User: The target is a PilZ domain-containing protein from Gammaproteobacteria.

Target sequence: MDERRKYFRLKNHGEINASLDNNSIEIVEISSNGAVVVKQKTDIPKEGVLKLQIHNFIMELCYEVIRAEDNNIVLHFTKEDETNKLFLVLKRLRDERKNKT

Starting nanobody, numbered sequentially along the chain: QVQLVESGGGLVQAGGSLRLSCAASESLDSFLAMGWFRQAPGPEREFVATIPSYSTITYYRNSVKGRFTISRDNAKNTVYLQMNNMKPEDTAVYYCAAALGLRIIRRESYGYWGQGTQVTVSS

Predicted structure:
Amino acid sequence: MDERRKYFRLKNHGEINASLDNNSIEIVEISSNGAVVVKQKTDIPKEGVLKLQIHNFIMELCYEVIRAEDNNIVLHFTKEDETNKLFLVLKRLRDERKNKT
Amino acid sequence: QVQLVESGGGLVQAGGSLRLSCAASESLDSFLAMGWFRQAPGPEREFVATIPSYSTITYYRNSVKGRFTISRDNAKNTVYLQMNNMKPEDTAVYYCAAALGLRIIRRESYGYWGQGTQVTVSS
């Protein structure tokens, strides 16, 4: 099976909000398997739970930090049941973006 | 087709309590959220409460916060609305709904609806 056909990345157009322990985290780009977030003044824990909000929809995602880059931190979402749900959520967001006029 | 069946409506005295149930014909994880709306005299169904899939964080209309509690039982494919300290202004037909869109406090995000159950609060 070619799993690459299920995978896509969405840039944040302002509708994707995230927080860690109630501290806002800026999402640059997200997929079902991970996210790129803006580097914070304080270090993000190497493992934790990210609260993701798209409009009124909220879900929580277990993550680990894969690497830190100059301006960004790359996260991996570690639980398959959560990533399966996130795929459906991101697909819905992509579809809603297409139907805007 | 998805079916949602409400129960638990009826007549209650002001200050009293009722618990509404909504049984879904398939897994609650098939939807982005389960919600309750109500229609009193007036043109629109108003949002009451919603619970997103895969989250314990719930949303409420301001006028019911602290009095109403939404919950779900995924094993029974059932969502509940516990309504306490009820007031005459809570009188309405209550509808269970399942969300397909991400704006889960908006009626337009809900694609499947139950038949409604009457709740009447007497003074």
């Amino acid at each position: 099976m070619d799993e690459r056909r299920k995978y896509f990345r969405l840039k944040n157009h302002g509708e994707i909000n995230a927080s860690l322990d109630n501290n806002s985290i800026e999402i640059v780009e997200i997929s079902s398997n991970g996210a790129v977030v803006v580097k914070q003044k304080t270090d993000i824990p190497k493992e934790g739970v990210l609260k993701l909000q798209i409009h009124n929809f909220i879900m929580e995602l277990c993550y680990e930090v894969i690497r830190a880059e100059d301006n960004n931190i790359v996260l991996h979402f570690t639980k398959e049941d959560e990533t399966n749900k996130l795929f459906l959520v991101l697909k819905r967001l992509r579809d809603e973006r297409k139907n805007k006029t | 087709q998805v079916q949602l069946v409400e129960s638990g409506g009826g007549l209650v005295q002001a200050g009293g309590s009722l618990r509404l149930s909504c049984a879904a014909s398939e897994s609650l994880d098939s939807f982005l959220a389960m919600g309750w709306f109500r229609q009193a005299p007036g043109p629109e169904r108003e949002f009451v409460a919603t619970i997103p899939s895969y989250s314990t964080i719930t949303y409420y209309r301001n006028s019911v916060k602290g009095r109403f509690t939404i919950s779900r039982d995924n094993a029974k494919n059932t969502v509940y609305l516990q309504m306490n300290n009820m007031k005459p202004e809570d009188t309405a037909v209550y509808y269970c709904a399942a969300a397909l869109g991400l704006r889960i406090i908006r009626r337009e995000s809900y694609g499947y609806w139950g038949q409604g159950t009457q709740v009447t609060v007497s003074s």

All structures and binding effects here are computed, not measured.

True or false: swapping the binder's L to Q at position 102 changes binding very little.

Advisor: False; predicted binding deteriorates sharply. L102, in CDR3, rests against target F57, R92, L93 and E96, and its backbone hydrogen-bonds to F57 and E96. With glutamine, no reliable binding arrangement emerges, perhaps because a polar amide suits this partly greasy site poorly. The starting design remains the template, meaning the best so far.

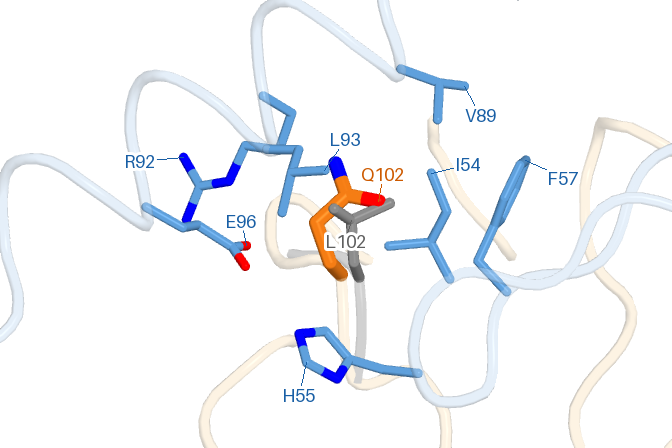
L to Q at position 102, overlaid on the template's pose near target F57, R92 and L93, with the old side chain gray, the new orange and target residues blue. These views use one predicted model apiece and draw its polar contacts as dashes; only those that persist from model to model count as bonds in the text.

User: Is L to I at position 100, with L to M at position 102, an upgrade?

Advisor: No, a large predicted downgrade. In the template, the L100 backbone hydrogen-bonds to target R92, which L102 also touches. The variant cannot be placed confidently. Both swaps are hydrophobic, so shape may matter, but neither can be blamed alone.

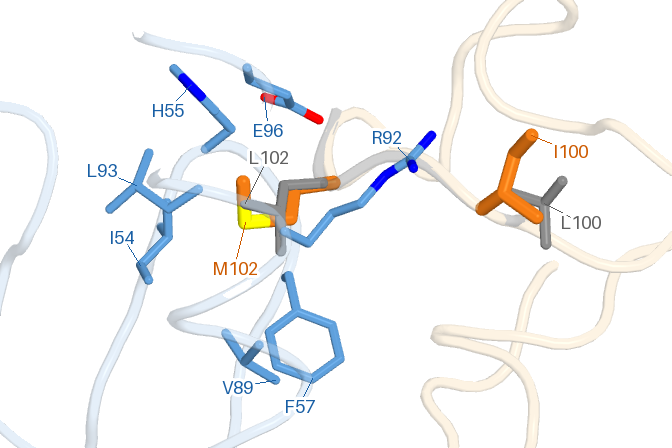
L to I at position 100 and L to M at position 102, near target F57, R92 and E96.

User: Sort L to F at position 32, with S to W at position 53: stronger binder, weaker binder, or no change.

Advisor: Weaker binder, as modelled. In CDR1, F32 keeps leucine's contact with target F57 and adds L88, V89 and R92. In CDR2, W53 reaches target K85, where serine had no steady partner. Binder L102 also gains target V89. These added contacts do not explain the decline.

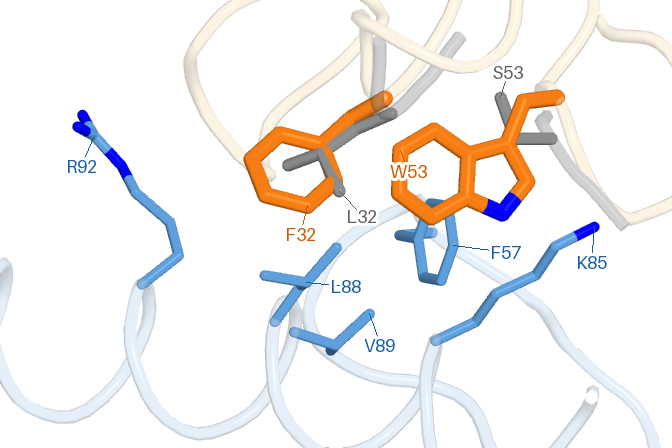
L to F at position 32 and S to W at position 53, near target F57, K85 and V89.

User: Tag D to L at position 29, with Y to F at position 54: better, worse or tie.

Advisor: Predicted worse, by a wide margin. Binder D29 grazes target K85, whereas L29 has no stable contact. F54 keeps tyrosine's packing against target M59 and K85 and adds F57. Losing a negative charge near lysine may hurt, as may losing the hydroxyl, but the effects cannot be separated.

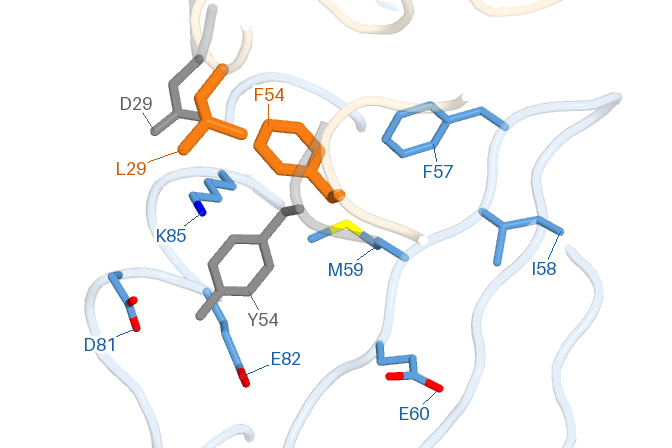
D to L at position 29 and Y to F at position 54, near target F57, M59 and K85.

User: Predict the consequence of I to T at position 105 for target engagement.

Advisor: Probably weaker engagement. Both residues pack against target N56 from CDR3, and threonine adds a hydrogen bond to it. That bond may not repay the cost of shedding water and giving up hydrophobic surface.

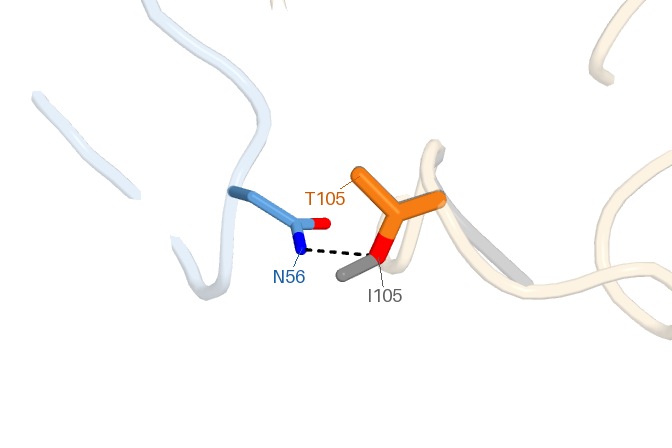
I to T at position 105, beside target N56.

User: True or false: Y to H at position 54, with L to P at position 102, hardly changes binding.

Advisor: False; computed binding falls steeply. Template Y54 touches target M59 and K85, and L102 pairs its backbone with target F57, but the variant has no dependable pose. Proline restricts the backbone and lacks an amide hydrogen, which could disrupt that pairing, although histidine may contribute.

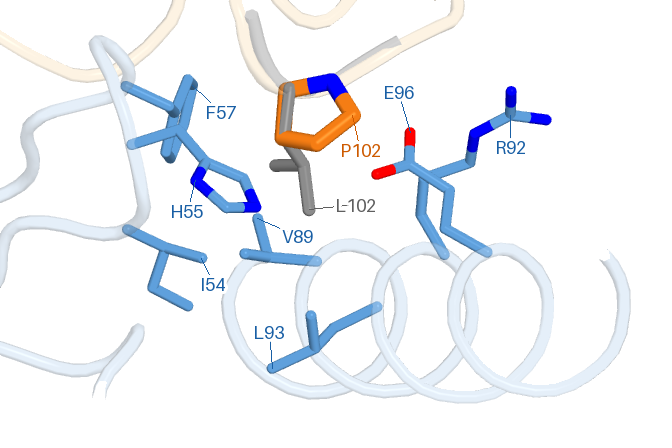
L to P at position 102, overlaid on the template's pose near target F57 and E96.

User: Is Y to W at position 54, with R to L at position 103, an upgrade?

Advisor: No, a major downgrade in the predictions. Binder Y54 lies against target M59 and K85, and binder R103 against target H55. With a bulkier ring and a charge removed, the placement becomes too uncertain for contacts to reveal the cause.

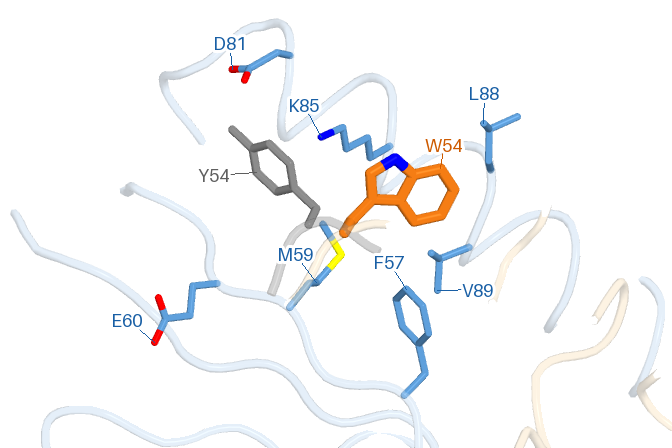
Y to W at position 54, near target M59 and K85.

User: Which bin fits L to I at position 102: stronger, weaker or unchanged?

Advisor: A much weaker binder is predicted. Leucine fits among target F57, R92, L93 and E96, yet its isomer yields no convincing complex. Isoleucine branches closer to the backbone, suggesting that this site needs a particular shape as well as hydrophobicity.

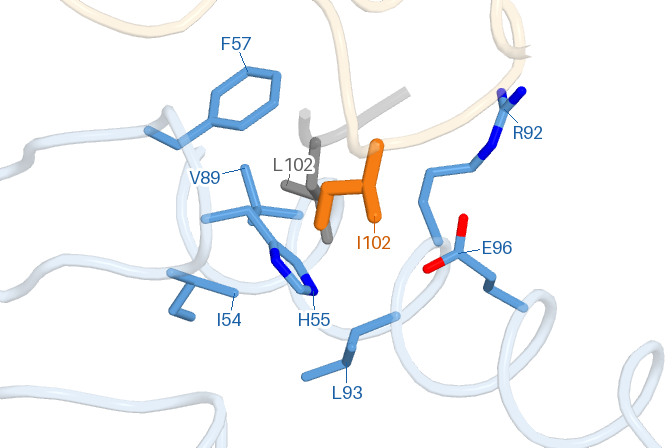
L to I at position 102, near target F57, R92 and L93.

User: Better, worse or tie for Y to N at position 54, with I to V at position 57?

Advisor: Better, by prediction, and this becomes the template. In CDR2, N54 still touches target M59 and K85, while V57 keeps target I58 and gives up K51. Binder S53 and the F31 backbone gain hydrogen bonds to target K85. Smaller side chains may let the loops settle around that lysine, though neither swap is tested alone.

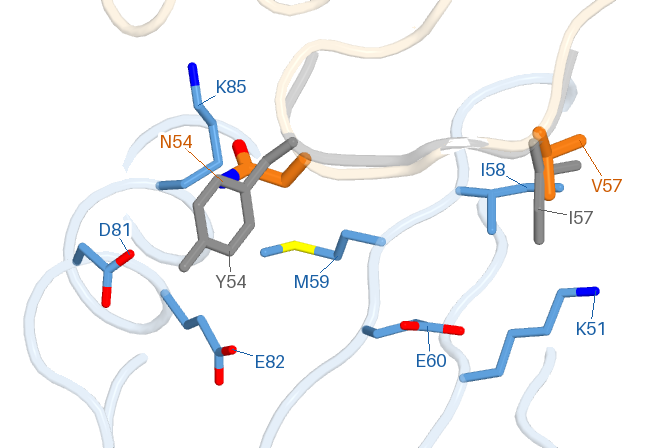
Y to N at position 54 and I to V at position 57, near target I58, M59 and K85.

User: What should G to F at position 101 do to engagement?

Advisor: Far weaker engagement is expected. Binder G101 only brushes target R92, while F101 lies against target E96. Glycine may allow a CDR3 bend or close approach that a large ring prevents.

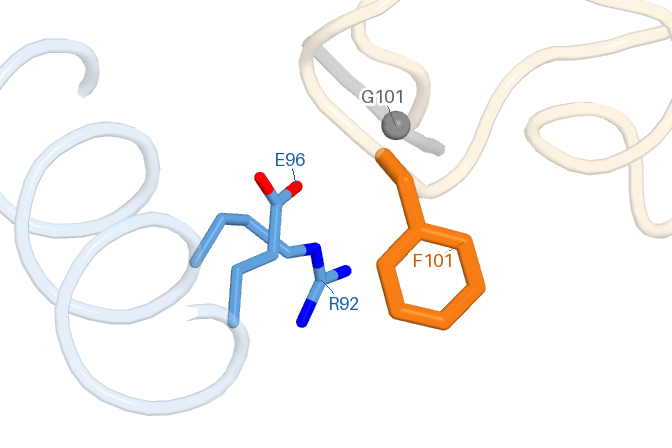
G to F at position 101, near target R92 and E96.

User: True or false: N to Y at position 54, with L to F at position 102, makes little difference.

Advisor: False; predicted binding improves, making this the template, with V57 retained. F102 keeps target F57, R92 and L93, adds I54, H55 and V89, and pairs its backbone with N56 as well as F57. Y54 adds target F57 and V89 to M59 and K85. Binder S30 and L32 gain contacts with target R92, while D29, F31 and S53 lose hydrogen bonds to target K85. The rings plausibly fill the hydrophobic patch more fully, but the credit belongs to the pair.

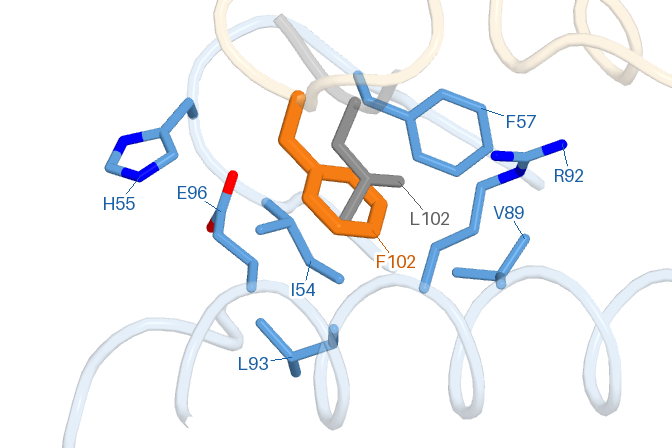
L to F at position 102, among target I54, H55, F57 and V89.

User: Is Y to R at position 54, with F to E at position 102, an upgrade?

Advisor: No, a severe computed downgrade. Both template rings touch target F57 and V89, and their replacements leave no trustworthy pose. Burying charges against that nonpolar surface is probably costly.

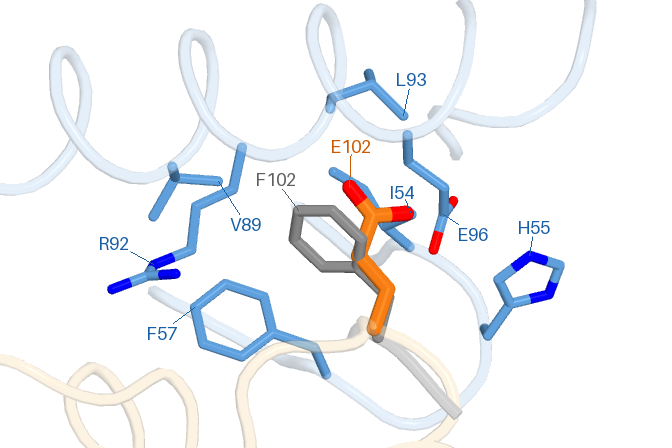
F to E at position 102, overlaid on the template's pose near target F57, V89 and L93.

User: Sort Y to H at position 59: stronger, weaker or no change.

Advisor: Weaker, the predictions say. Histidine keeps this CDR2 position's hydrogen bond to the target N56 backbone but loses tyrosine's packing against that residue. Elsewhere, binder S55 gains a hydrogen bond to the target I58 backbone, and binder R103 no longer sits near the like-charged target K100. The decline despite these changes suggests that the larger ring's packing matters.

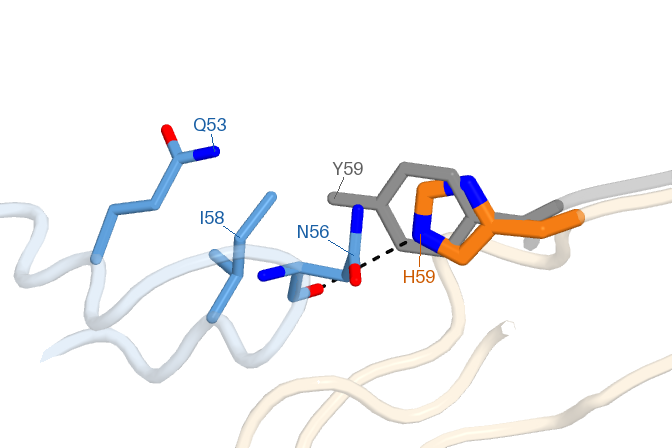
Y to H at position 59, near target N56 and I58.

User: Tag L to Y at position 32, with P to E at position 52: better, worse or tie.

Advisor: Much worse, as computed. Binder L32 and P52 both touch target F57, and L32 also meets R92. How the variant would sit is unresolved. Polar groups beside F57 may be unwelcome, or losing proline may loosen CDR2.

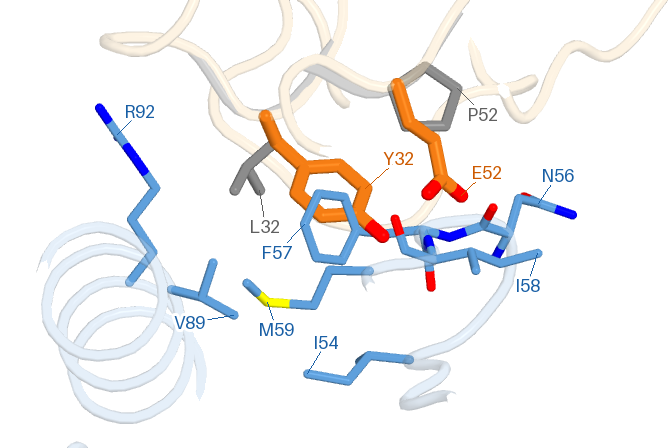
L to Y at position 32 and P to E at position 52, overlaid on the template's pose near target F57 and R92.

User: Predict how I to L at position 104 affects engagement.

Advisor: Probably stronger engagement, so L104 joins the template. Like isoleucine, it packs against target N56 and F57 and hydrogen-bonds to N56 through its backbone. Binder L32 gains target V89, while F102 loses its backbone bond to target F57 and I105 loses its packing against target N56. The contacts do not clearly explain the gain; leucine's branching may simply suit the loop.

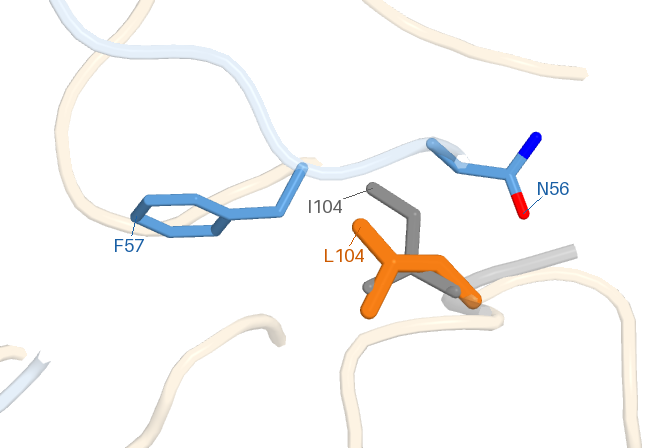
I to L at position 104, beside target N56 and F57.

User: True or false: L to F at position 32, with Y to N at position 59, leaves binding about the same.

Advisor: False; modelled binding deteriorates greatly. F32 adds target L88, but N59 scarcely reaches target N56, losing tyrosine's hydrogen bond and packing. Gains elsewhere, including a salt bridge from binder D29 to target K85, do not compensate. Earlier variants with F32 or without Y59 also decline, so either swap could contribute.

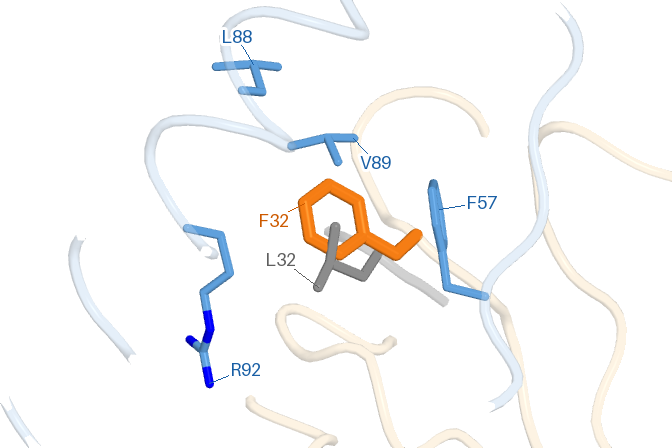
L to F at position 32, near target F57, L88, V89 and R92.

User: Is S to R at position 30, with F to V at position 102, an upgrade?

Advisor: No, a steep predicted downgrade. Binder position 30 trades a glancing contact with target R92 for one with L88. V102 keeps target I54 and H55 but loses F57, V89, R92 and L93, and its backbone bonds to E96 instead of N56. Binder L32, P52 and S55 gain contacts without rescuing it. Valine seems too short to span the site, although arginine may share the blame.

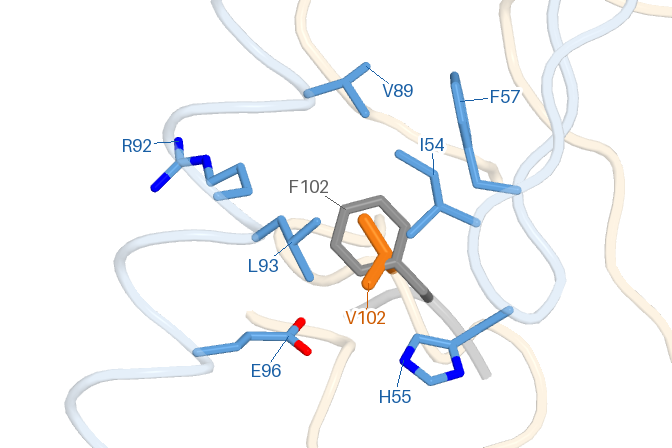
F to V at position 102, near target I54, H55, F57 and L93.

User: Which design comes out best overall?

Advisor: The one carrying I to V at position 57, L to F at position 102 and I to L at position 104, which is predicted to bind far better than the start, with a confidently modelled interface.

Its sequence is: QVQLVESGGGLVQAGGSLRLSCAASESLDSFLAMGWFRQAPGPEREFVATIPSYSTVTYYRNSVKGRFTISRDNAKNTVYLQMNNMKPEDTAVYYCAAALGFRLIRRESYGYWGQGTQVTVSS

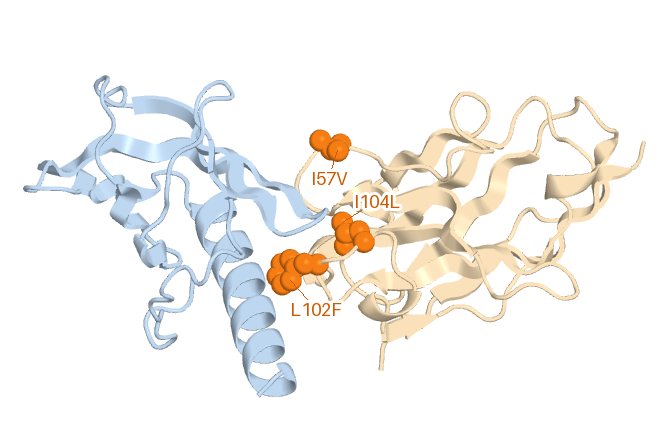
The final complex, with the target pale blue, the binder pale orange and side chains that differ from the start as orange spheres.

User: What does this target want from a binder?

Advisor: The predictions favor closely fitted hydrophobic side chains around target F57 and the helix bearing V89, R92 and L93. Binder position 102 is central: phenylalanine features in the best design, and leucine is workable. Binder L32 and Y54 cover the same patch, though asparagine is also viable at 54 alongside V57, which rests on target I58.

At the target's H55 and N56 loop, they favor binder Y59 for packing plus a hydrogen bond, and leucine over isoleucine at 104. Binder R103 packs against and hydrogen-bonds to target H55, despite the nearby positive charge of K100.

They disfavor glutamine or isoleucine at binder position 102, phenylalanine in place of G101, histidine at 59 and threonine at 105. Paired swaps also caution, less directly, against aromatics at 32, charges facing target F57, and methionine, proline or valine at 102. Overall, the predictions appear to reward fit more than extra contacts.